Scientist: The target is polyhydroxyalkanoic acid system protein from Gammaproteobacteria, and the sequence may cover only one domain of it.
Target: MTRITIERSHNLGIEEARQRAQVLADRLSSQYDVRCSWNGDCLEFKRSGADGRIEVGDDSVRVELKLGLLLSALGSTIRREIENTLDKSLQA
The binder is a nanobody, and both chains are numbered sequentially from their first residue.
Starting nanobody: EVQLVESGGGQVETGGSLRLSCQASGSISRFSLMAWFRQRPGKEREFVATIETSDGSTTYGSSVKGRFTISRDNAKSTVYLQMNSLKPEDTAVYYCYAFSLARDSWGQGTQVTVSS

Folding the sequences together gives this model.
Amino acid sequence: MTRITIERSHNLGIEEARQRAQVLADRLSSQYDVRCSWNGDCLEFKRSGADGRIEVGDDSVRVELKLGLLLSALGSTIRREIENTLDKSLQA
Amino acid sequence: EVQLVESGGGQVETGGSLRLSCQASGSISRFSLMAWFRQRPGKEREFVATIETSDGSTTYGSSVKGRFTISRDNAKSTVYLQMNSLKPEDTAVYYCYAFSLARDSWGQGTQVTVSS
């Protein structure tokens, strides 16, 4: 089982960052059976083979992803895809 | 939704070779990678090989490295697995897999049987 943690800084402020996190979650939900819910400033999501959360702060965002056995073999590619998506999502 | 259909499976003797194909119903360049997994009798599905769509980089499971080669033909929307020096422990159902963060897809699988 593989855990991926990615952190990025931003200058959006927490309200805008939460909105950007919601857009990312909506994109994931539209293509997969992904359940998303907020717990404070942490957006949690679950899908078959992976669980994750996006912790939103005033000046940073942390993505944590726990991969099941099958997807763990693809961990480096999944990490890169998340980094690219997160970088795009945090652009002003 | 992209559909993946594997072909090329069958029975082969130890030491033989076989080439699997995975035909996608749409462009494979929209995925971040294409992969092969396999499920041996009584075992969990396991990783075999990947190919990155952006630069063609490959990775292999330790049990197949040096014997198997993953490749692609983007014009045909097809991914291949060349399997050489086959062993009885390579007997499995082989699954094609396409991954991106937004979506993934599994093929139905093709049986490979390596006899001693």
All the structures here, and every gain, loss or tie, are computational estimates, not measurements. The first candidate carries L33F in CDR1 and Y97F in CDR3. Leu33 sits against the target's Leu74 and Thr77, and Tyr97 against its Leu71 and Leu74. Is this candidate predicted to improve on the running best, which for now is the start?

Colleague: No, a step backward is predicted, so the start stays. Neither phenylalanine gets a dependable placement. Phe33 is bulkier than leucine and may fit poorly, but the two swaps can't be separated.

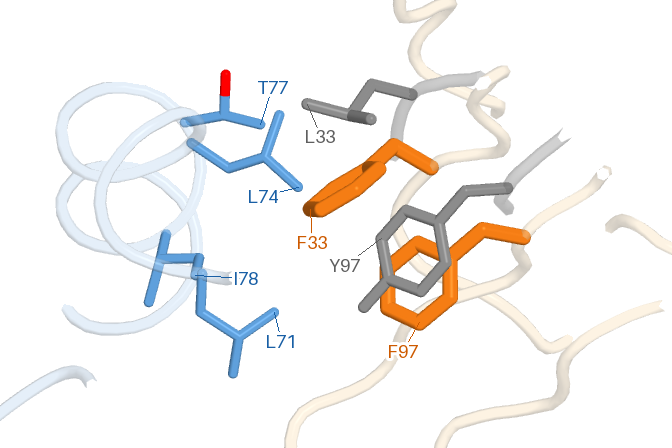
L33F and Y97F near target residues Leu71, Leu74, Thr77 and Ile78, with old side chains gray, new ones orange and the target blue. Only one of the repeated predictions is pictured each time, with dashes for its possible hydrogen bonds; the discussion ignores those that don't recur across predictions.

Scientist: Next come three CDR3 swaps: Y97V, A102L and D104V. Tyr97 rests on the target's Leu71 and Leu74, Ala102 only grazes Gln31 and Tyr32, and Asp104 contacts Tyr32, hydrogen-bonds to it through its backbone and forms a salt bridge with Arg47. Is binding impaired?

Colleague: Yes, severely impaired, by prediction, and the start remains the running best. None of the new residues is placed reliably. Valine at 104 has no charge to offer the target's Arg47, which probably hurts.

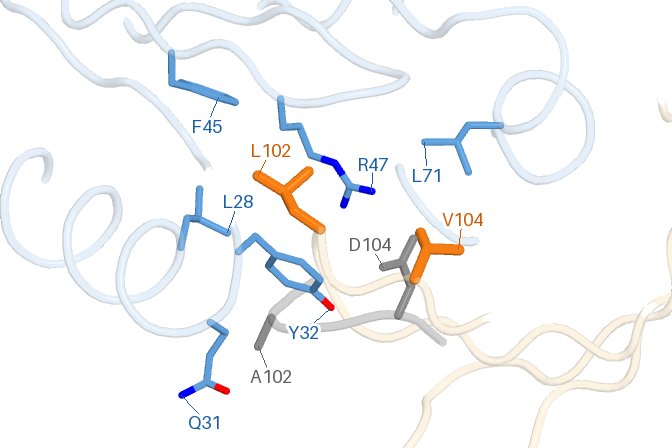
A102L and D104V, laid onto the earlier pose, near target residues Gln31, Tyr32 and Arg47.

Scientist: Now S32D in CDR1, with L101H and A102Q in CDR3. Ser32 hydrogen-bonds to the target's Glu81, Leu101 lies against Glu81, Ile82 and Thr85, and Ala102 grazes Gln31 and Tyr32. Would you expect this to help the binder engage the target?

Colleague: No, it should hinder engagement badly, so nothing is carried forward. The model gives no trustworthy contacts for the three. One likely problem is that Asp32 brings a negative charge up to the target's Glu81, which is also negative.

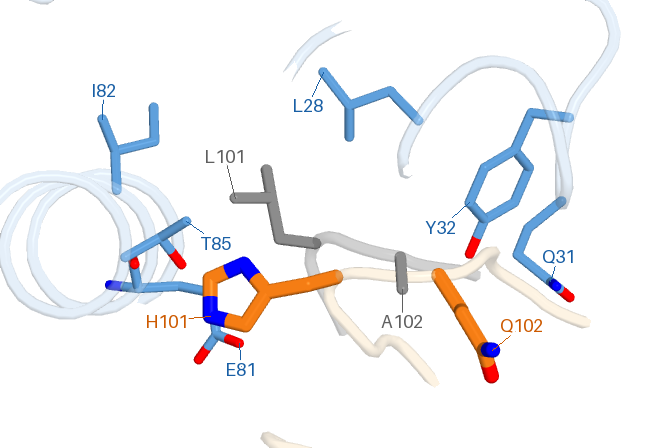
L101H and A102Q, laid onto the earlier pose, near target residues Gln31, Tyr32, Glu81, Ile82 and Thr85.

Scientist: The next candidate has F99N, L101I and A102M, all in CDR3. Phe99 sits on the target's Ile78; Leu101 and Ala102 have the contacts I just gave. Classify the effect on binding: increased, decreased or unchanged?

Colleague: Decreased, and by a wide margin, in the predictions. The running best is unchanged, and the new side chains have no settled positions. Asparagine is small and polar where an aromatic ring met the greasy Ile78, a plausible part of the loss.

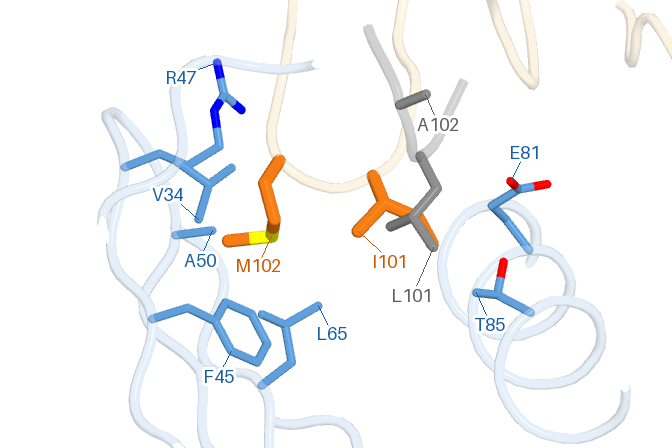
L101I and A102M, with target residues Phe45, Arg47, Glu81 and Thr85 among those drawn.

Scientist: Then S32R, Y97T and R103T. Ser32 hydrogen-bonds to the target's Glu81, Tyr97 covers Leu71 and Leu74, and Arg103, in CDR3, lies against Tyr32. Does this candidate retain less affinity than the running best?

Colleague: Yes, it's predicted to retain far less, and the start holds its place. Contacts for the new residues can't be read with confidence. Arg32 might have paired with the target's Glu81, so charge there doesn't explain the result; losing the Tyr97 ring against two leucines may contribute.

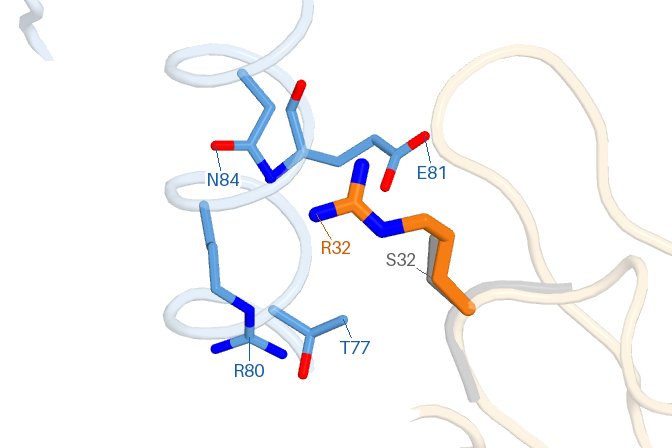
S32R, laid onto the earlier pose, near target residues Thr77, Arg80, Glu81 and Asn84.

Scientist: Next, E52Y in CDR2 with Y97L and R103I in CDR3. Glu52 contacts and hydrogen-bonds to the target's Thr77 and forms a salt bridge with Arg80. Tyr97 sits on the leucine pair, Arg103 on Tyr32. What happens to binding?

Colleague: Binding probably deteriorates, though less drastically than in the last few candidates. The start is still the running best. No replacement has a firm position, but tyrosine at 52 can't supply the negative charge that faced the target's Arg80.

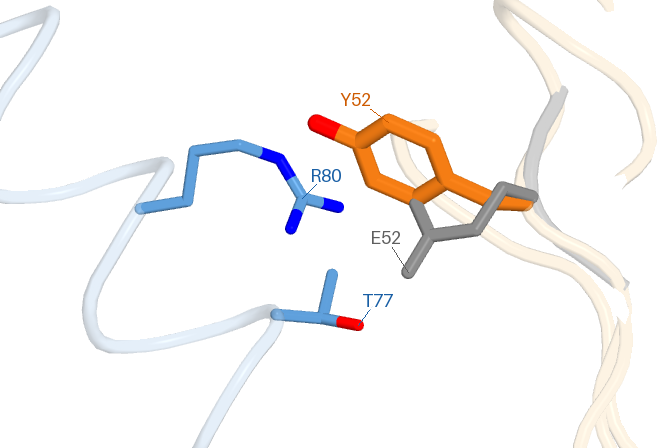
E52Y, laid onto the earlier pose, near target residues Thr77 and Arg80.

Scientist: Now S32Y and L33F in CDR1, plus D104I in CDR3. Ser32 bonds to the target's Glu81, Leu33 touches Leu74 and Thr77, and Asp104 holds Tyr32 and Arg47. Is this predicted to be an improvement on the running best?

Colleague: No, a large step backward is predicted, and all three swaps are dropped. The model can't place them reliably. Isoleucine at 104 again removes the charge facing the target's Arg47, a likely cost, though CDR1 changed too.

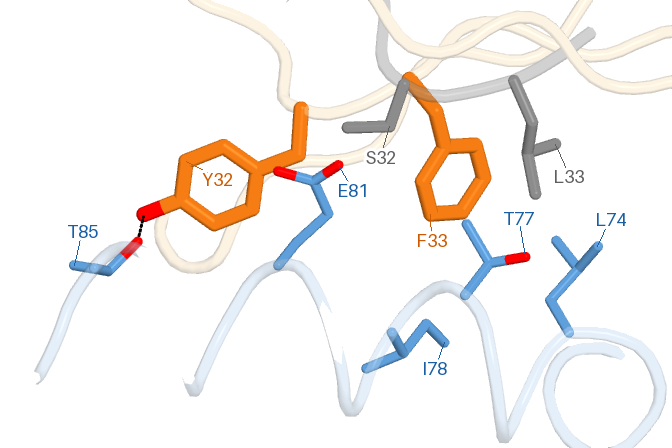
S32Y and L33F near target residues Leu74, Thr77, Ile78, Glu81 and Thr85.

Scientist: The next candidate combines F99W, L101V and D104E in CDR3. Phe99 meets the target's Ile78, Leu101 meets Glu81, Ile82 and Thr85, and Asp104 meets Tyr32 and Arg47. Is binding impaired?

Colleague: Not at all; it's predicted to be enhanced, so all three swaps carry forward. Trp99 now reaches the target's Arg47, Ile78 and Glu81. Val101 touches Arg27, Leu28 and Glu81, with a backbone hydrogen bond to Arg47. Glu104 hydrogen-bonds to Tyr32 and Ser48, and through its backbone to Gln31. The larger aromatic surface of tryptophan may help, but the credit is shared.

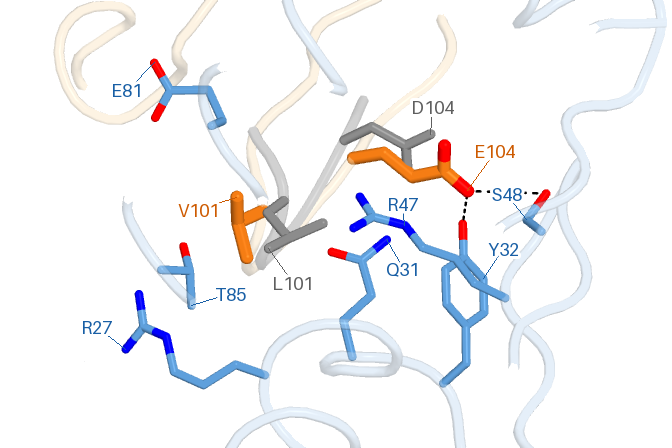
L101V and D104E, with target residues Arg27, Gln31, Tyr32, Arg47, Ser48 and Glu81 among those drawn.

Scientist: On that new running best, try T50V in CDR2 with V101E and R103Y in CDR3. Thr50 touches the target's Leu74, Val101 has the contacts you just listed, and Arg103 grazes Ser30, Gln31 and Arg47. Would you expect this to help?

Colleague: No, it should hinder engagement strongly, and the running best stands. The new residues have no clear contacts. Glu101 would put a negative charge near the target's Glu81, a probable source of repulsion.

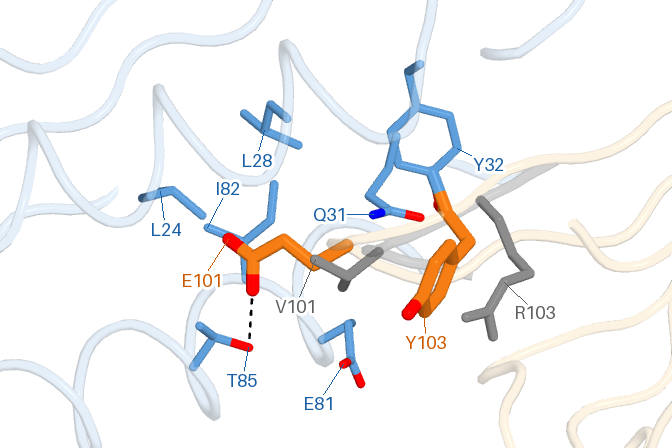
V101E and R103Y near target residues Leu24, Leu28, Gln31, Tyr32, Glu81, Ile82 and Thr85.

Scientist: Next is L33V in CDR1 with A102F and R103M in CDR3. Leu33 touches the target's Leu74 and Thr77, Ala102 has a backbone hydrogen bond to Ser30, and Arg103 makes only marginal contact. Increased, decreased or unchanged?

Colleague: Increased, by prediction, and all three swaps are kept. Val33 holds the same two target residues. Phe102 now covers Leu24, Arg27, Leu28 and Thr85, and the backbone of Met103 bonds to Tyr32. Phenylalanine offers far more nonpolar surface than alanine, a likely contributor, though it wasn't tested alone.

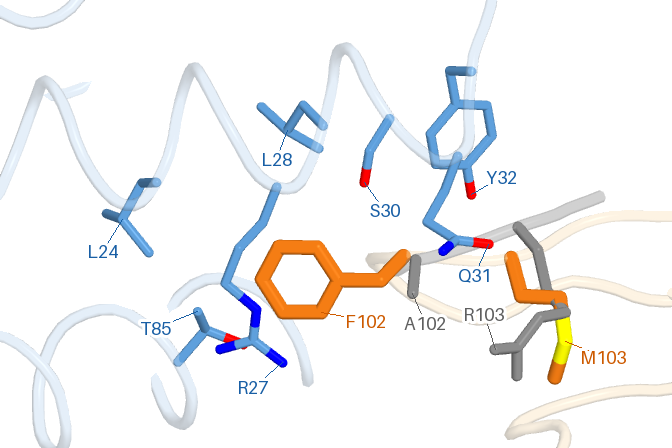
A102F and R103M near target residues Leu24, Arg27, Leu28, Ser30, Gln31, Tyr32 and Thr85.

Scientist: From there, Y97V, V101W and M103V, all in CDR3. Tyr97 still covers the target's Leu71 and Leu74. Val101 now lies on Glu81 and Ile82, and both it and Met103 make backbone hydrogen bonds to Tyr32. Does this candidate retain less affinity than the running best?

Colleague: Yes, far less, according to the predictions, so the running best is unchanged. None of the three can be positioned with confidence. Tryptophan is much larger than valine and may not fit at 101.

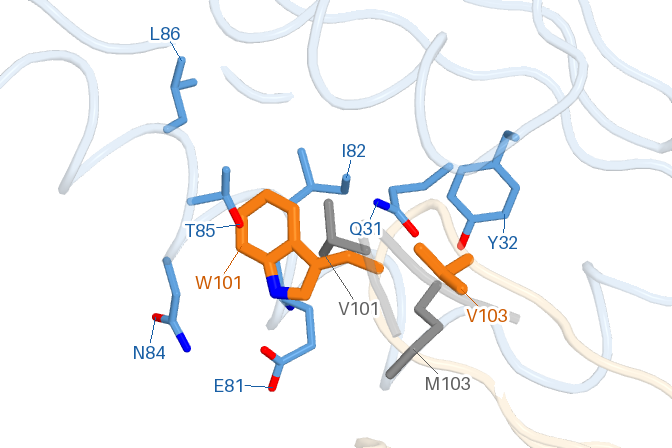
V101W and M103V, laid onto the earlier pose, with target residues Gln31, Tyr32, Glu81, Ile82 and Thr85 among those drawn.

Scientist: Now A35E in CDR1 with Y97I and S100H in CDR3. Ala35 just brushes the target's Leu74, Tyr97 covers Leu71 and Leu74, and Ser100 has a backbone hydrogen bond to Tyr32. What happens to binding?

Colleague: Binding probably deteriorates sharply, and none of these swaps is kept. The new contacts are undefined. Glu35 would set a charge beside the target's nonpolar Leu74, which is a poor match.

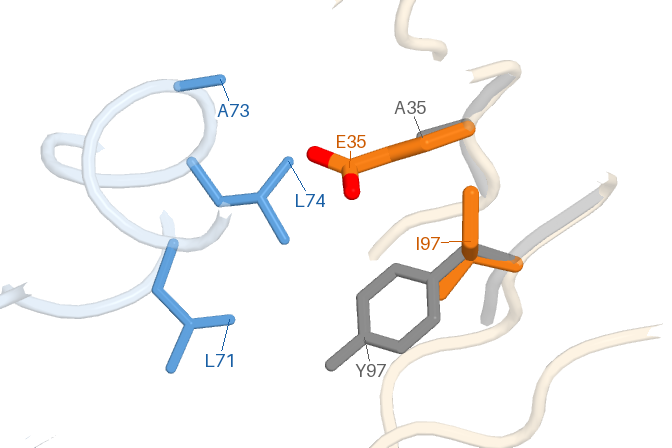
A35E and Y97I, laid onto the earlier pose, near target residues Leu71, Ala73 and Leu74.

Scientist: Next, T50V, V101L and F102W. Thr50 only skims the target's Leu74, Val101 holds Tyr32, Glu81 and Ile82, and Phe102 covers Leu24, Arg27, Leu28 and Thr85. Is an improvement on the running best predicted?

Colleague: No, a marked step backward is predicted, and the running best stays. There is no reliable placement for the new side chains, and the contacts don't say which swap does the damage.

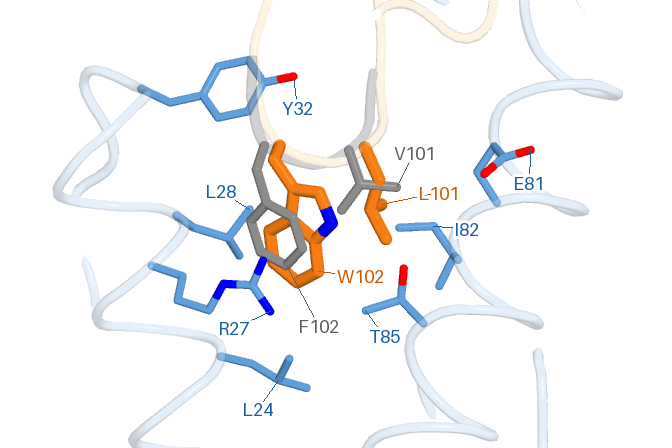
V101L and F102W, laid onto the earlier pose, with target residues Leu24, Arg27, Leu28, Tyr32, Glu81 and Ile82 among those drawn.

Scientist: Then E52S in CDR2 with F102L and E104L in CDR3. Glu52 bonds to the target's Thr77 and Arg80, Phe102 has its four contacts, and Glu104 lies on Tyr32 with a salt bridge to Arg47. Is binding impaired?

Colleague: Yes, heavily impaired, by prediction, so nothing changes in the running best. The replacements aren't confidently placed. Two negative charges that faced the target's Arg80 and Arg47 are gone, which probably matters.

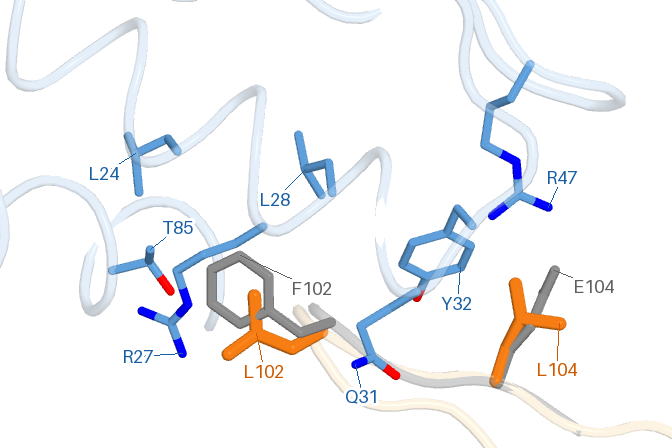
F102L and E104L, laid onto the earlier pose, with target residues Leu24, Arg27, Leu28, Tyr32 and Arg47 among those drawn.

Scientist: A smaller set: F102L and E104H, with the old contacts as before. Would you expect it to help the binder engage the target?

Colleague: No, it should hinder engagement considerably, and the running best holds. This time the contacts are readable. Leu102 keeps only the target's Arg27, and His104 keeps Tyr32 but loses the salt bridge to Arg47. Less nonpolar surface and a lost charge pair both fit the drop.

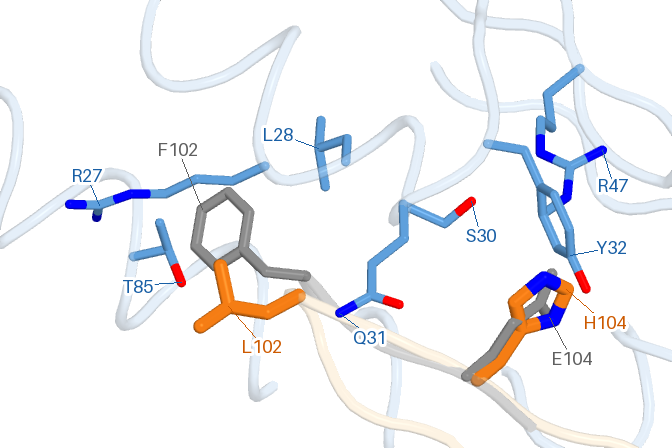
F102L and E104H near target residues Arg27, Leu28, Ser30, Gln31, Tyr32, Arg47 and Thr85.

Scientist: Now S32A in CDR1 and T50K in CDR2. Ser32 currently rests on the target's Glu81, and Thr50 skims Leu74. Increased, decreased or unchanged?

Colleague: Increased, in the predictions, and both swaps carry forward. Ala32 still rests on the target's Glu81. Lys50 lies along Leu74 and hydrogen-bonds to Ser76 and Thr77. The longer, polar lysine probably helps, although the two swaps came together.

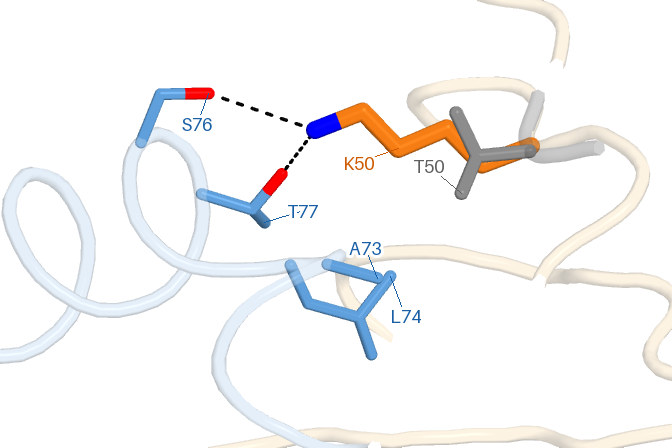
T50K near target residues Ala73, Leu74, Ser76 and Thr77.

Scientist: Next, S54F in CDR2 with S100A and E104N in CDR3. Ser54 grazes the target's Arg80, Ser100 has its backbone bond to Tyr32, and Glu104 holds Tyr32 and Arg47. Does it retain less affinity than the running best?

Colleague: Yes, it's predicted to retain much less, and the running best stays. Phe54 finds no lasting contact, while Ala100 keeps the backbone bond. Asn104 still holds the target's Tyr32 but, being uncharged, loses the salt bridge to Arg47, a likely cost.

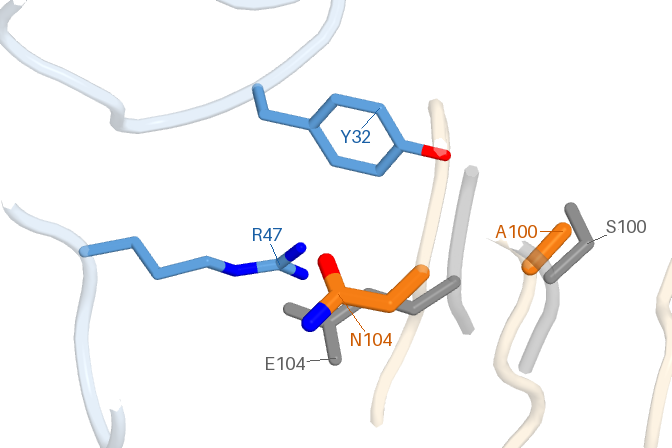
S100A and E104N near target residues Tyr32 and Arg47.

Scientist: And S100Y, V101L and E104K, all in CDR3? Ser100 and Val101 make backbone bonds to the target's Tyr32, Val101 also lies on Glu81 and Ile82, and Glu104 pairs with Arg47. What happens to binding?

Colleague: Binding probably deteriorates badly, and all three swaps are discarded. Their positions are uncertain, but Lys104 would bring a positive charge toward the target's positive Arg47, likely causing repulsion.

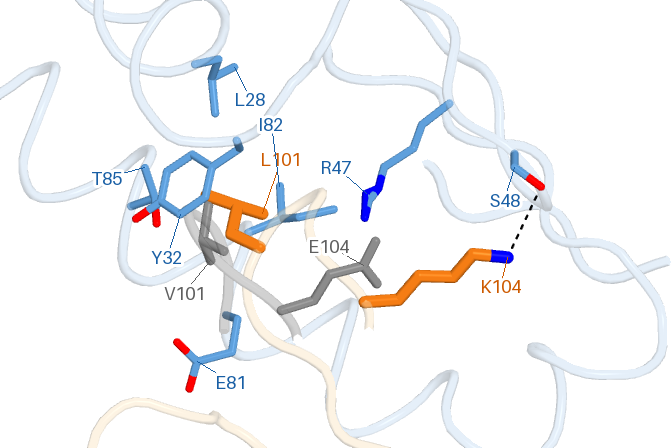
V101L and E104K, with target residues Leu28, Tyr32, Arg47, Ser48, Glu81 and Ile82 among those drawn.

Scientist: So which design comes out on top?

Colleague: The one that added S32A and T50K. It is predicted to be far better than the start, and it also carries L33V, F99W, L101V, A102F, R103M and D104E.
Final design: EVQLVESGGGQVETGGSLRLSCQASGSISRFAVMAWFRQRPGKEREFVAKIETSDGSTTYGSSVKGRFTISRDNAKSTVYLQMNSLKPEDTAVYYCYAWSVFMESWGQGTQVTVSS

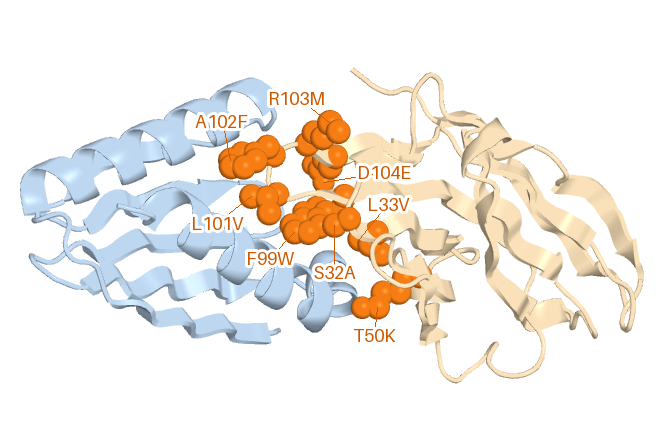
The whole final complex, with the target pale blue, the binder pale orange and the side chains that differ from the start shown as orange spheres.

Scientist: What does this target want from a binder?

Colleague: The predictions favor nonpolar and aromatic side chains over its helices, framed by well-placed charges. In CDR3, keep Tyr97 on the target's Leu71 and Leu74; every replacement tried there sat in a losing candidate. Favor a large aromatic at 99, a small nonpolar valine at 101, and phenylalanine at 102.

Keep an acid at 104 facing the target's Arg47. Every uncharged or basic replacement there came with a loss, though never alone. Glu52, facing Arg80 and Thr77, follows the same pattern on less evidence. At 50, lysine looks better than threonine or valine.

Near the target's Glu81, avoid adding acids at 32 or 101; a small residue at 32 and valine at 33 suit the best design. Methionine at 103 is favored, but the contacts don't explain why. Since swaps always came in groups, these are leanings, not proven single effects.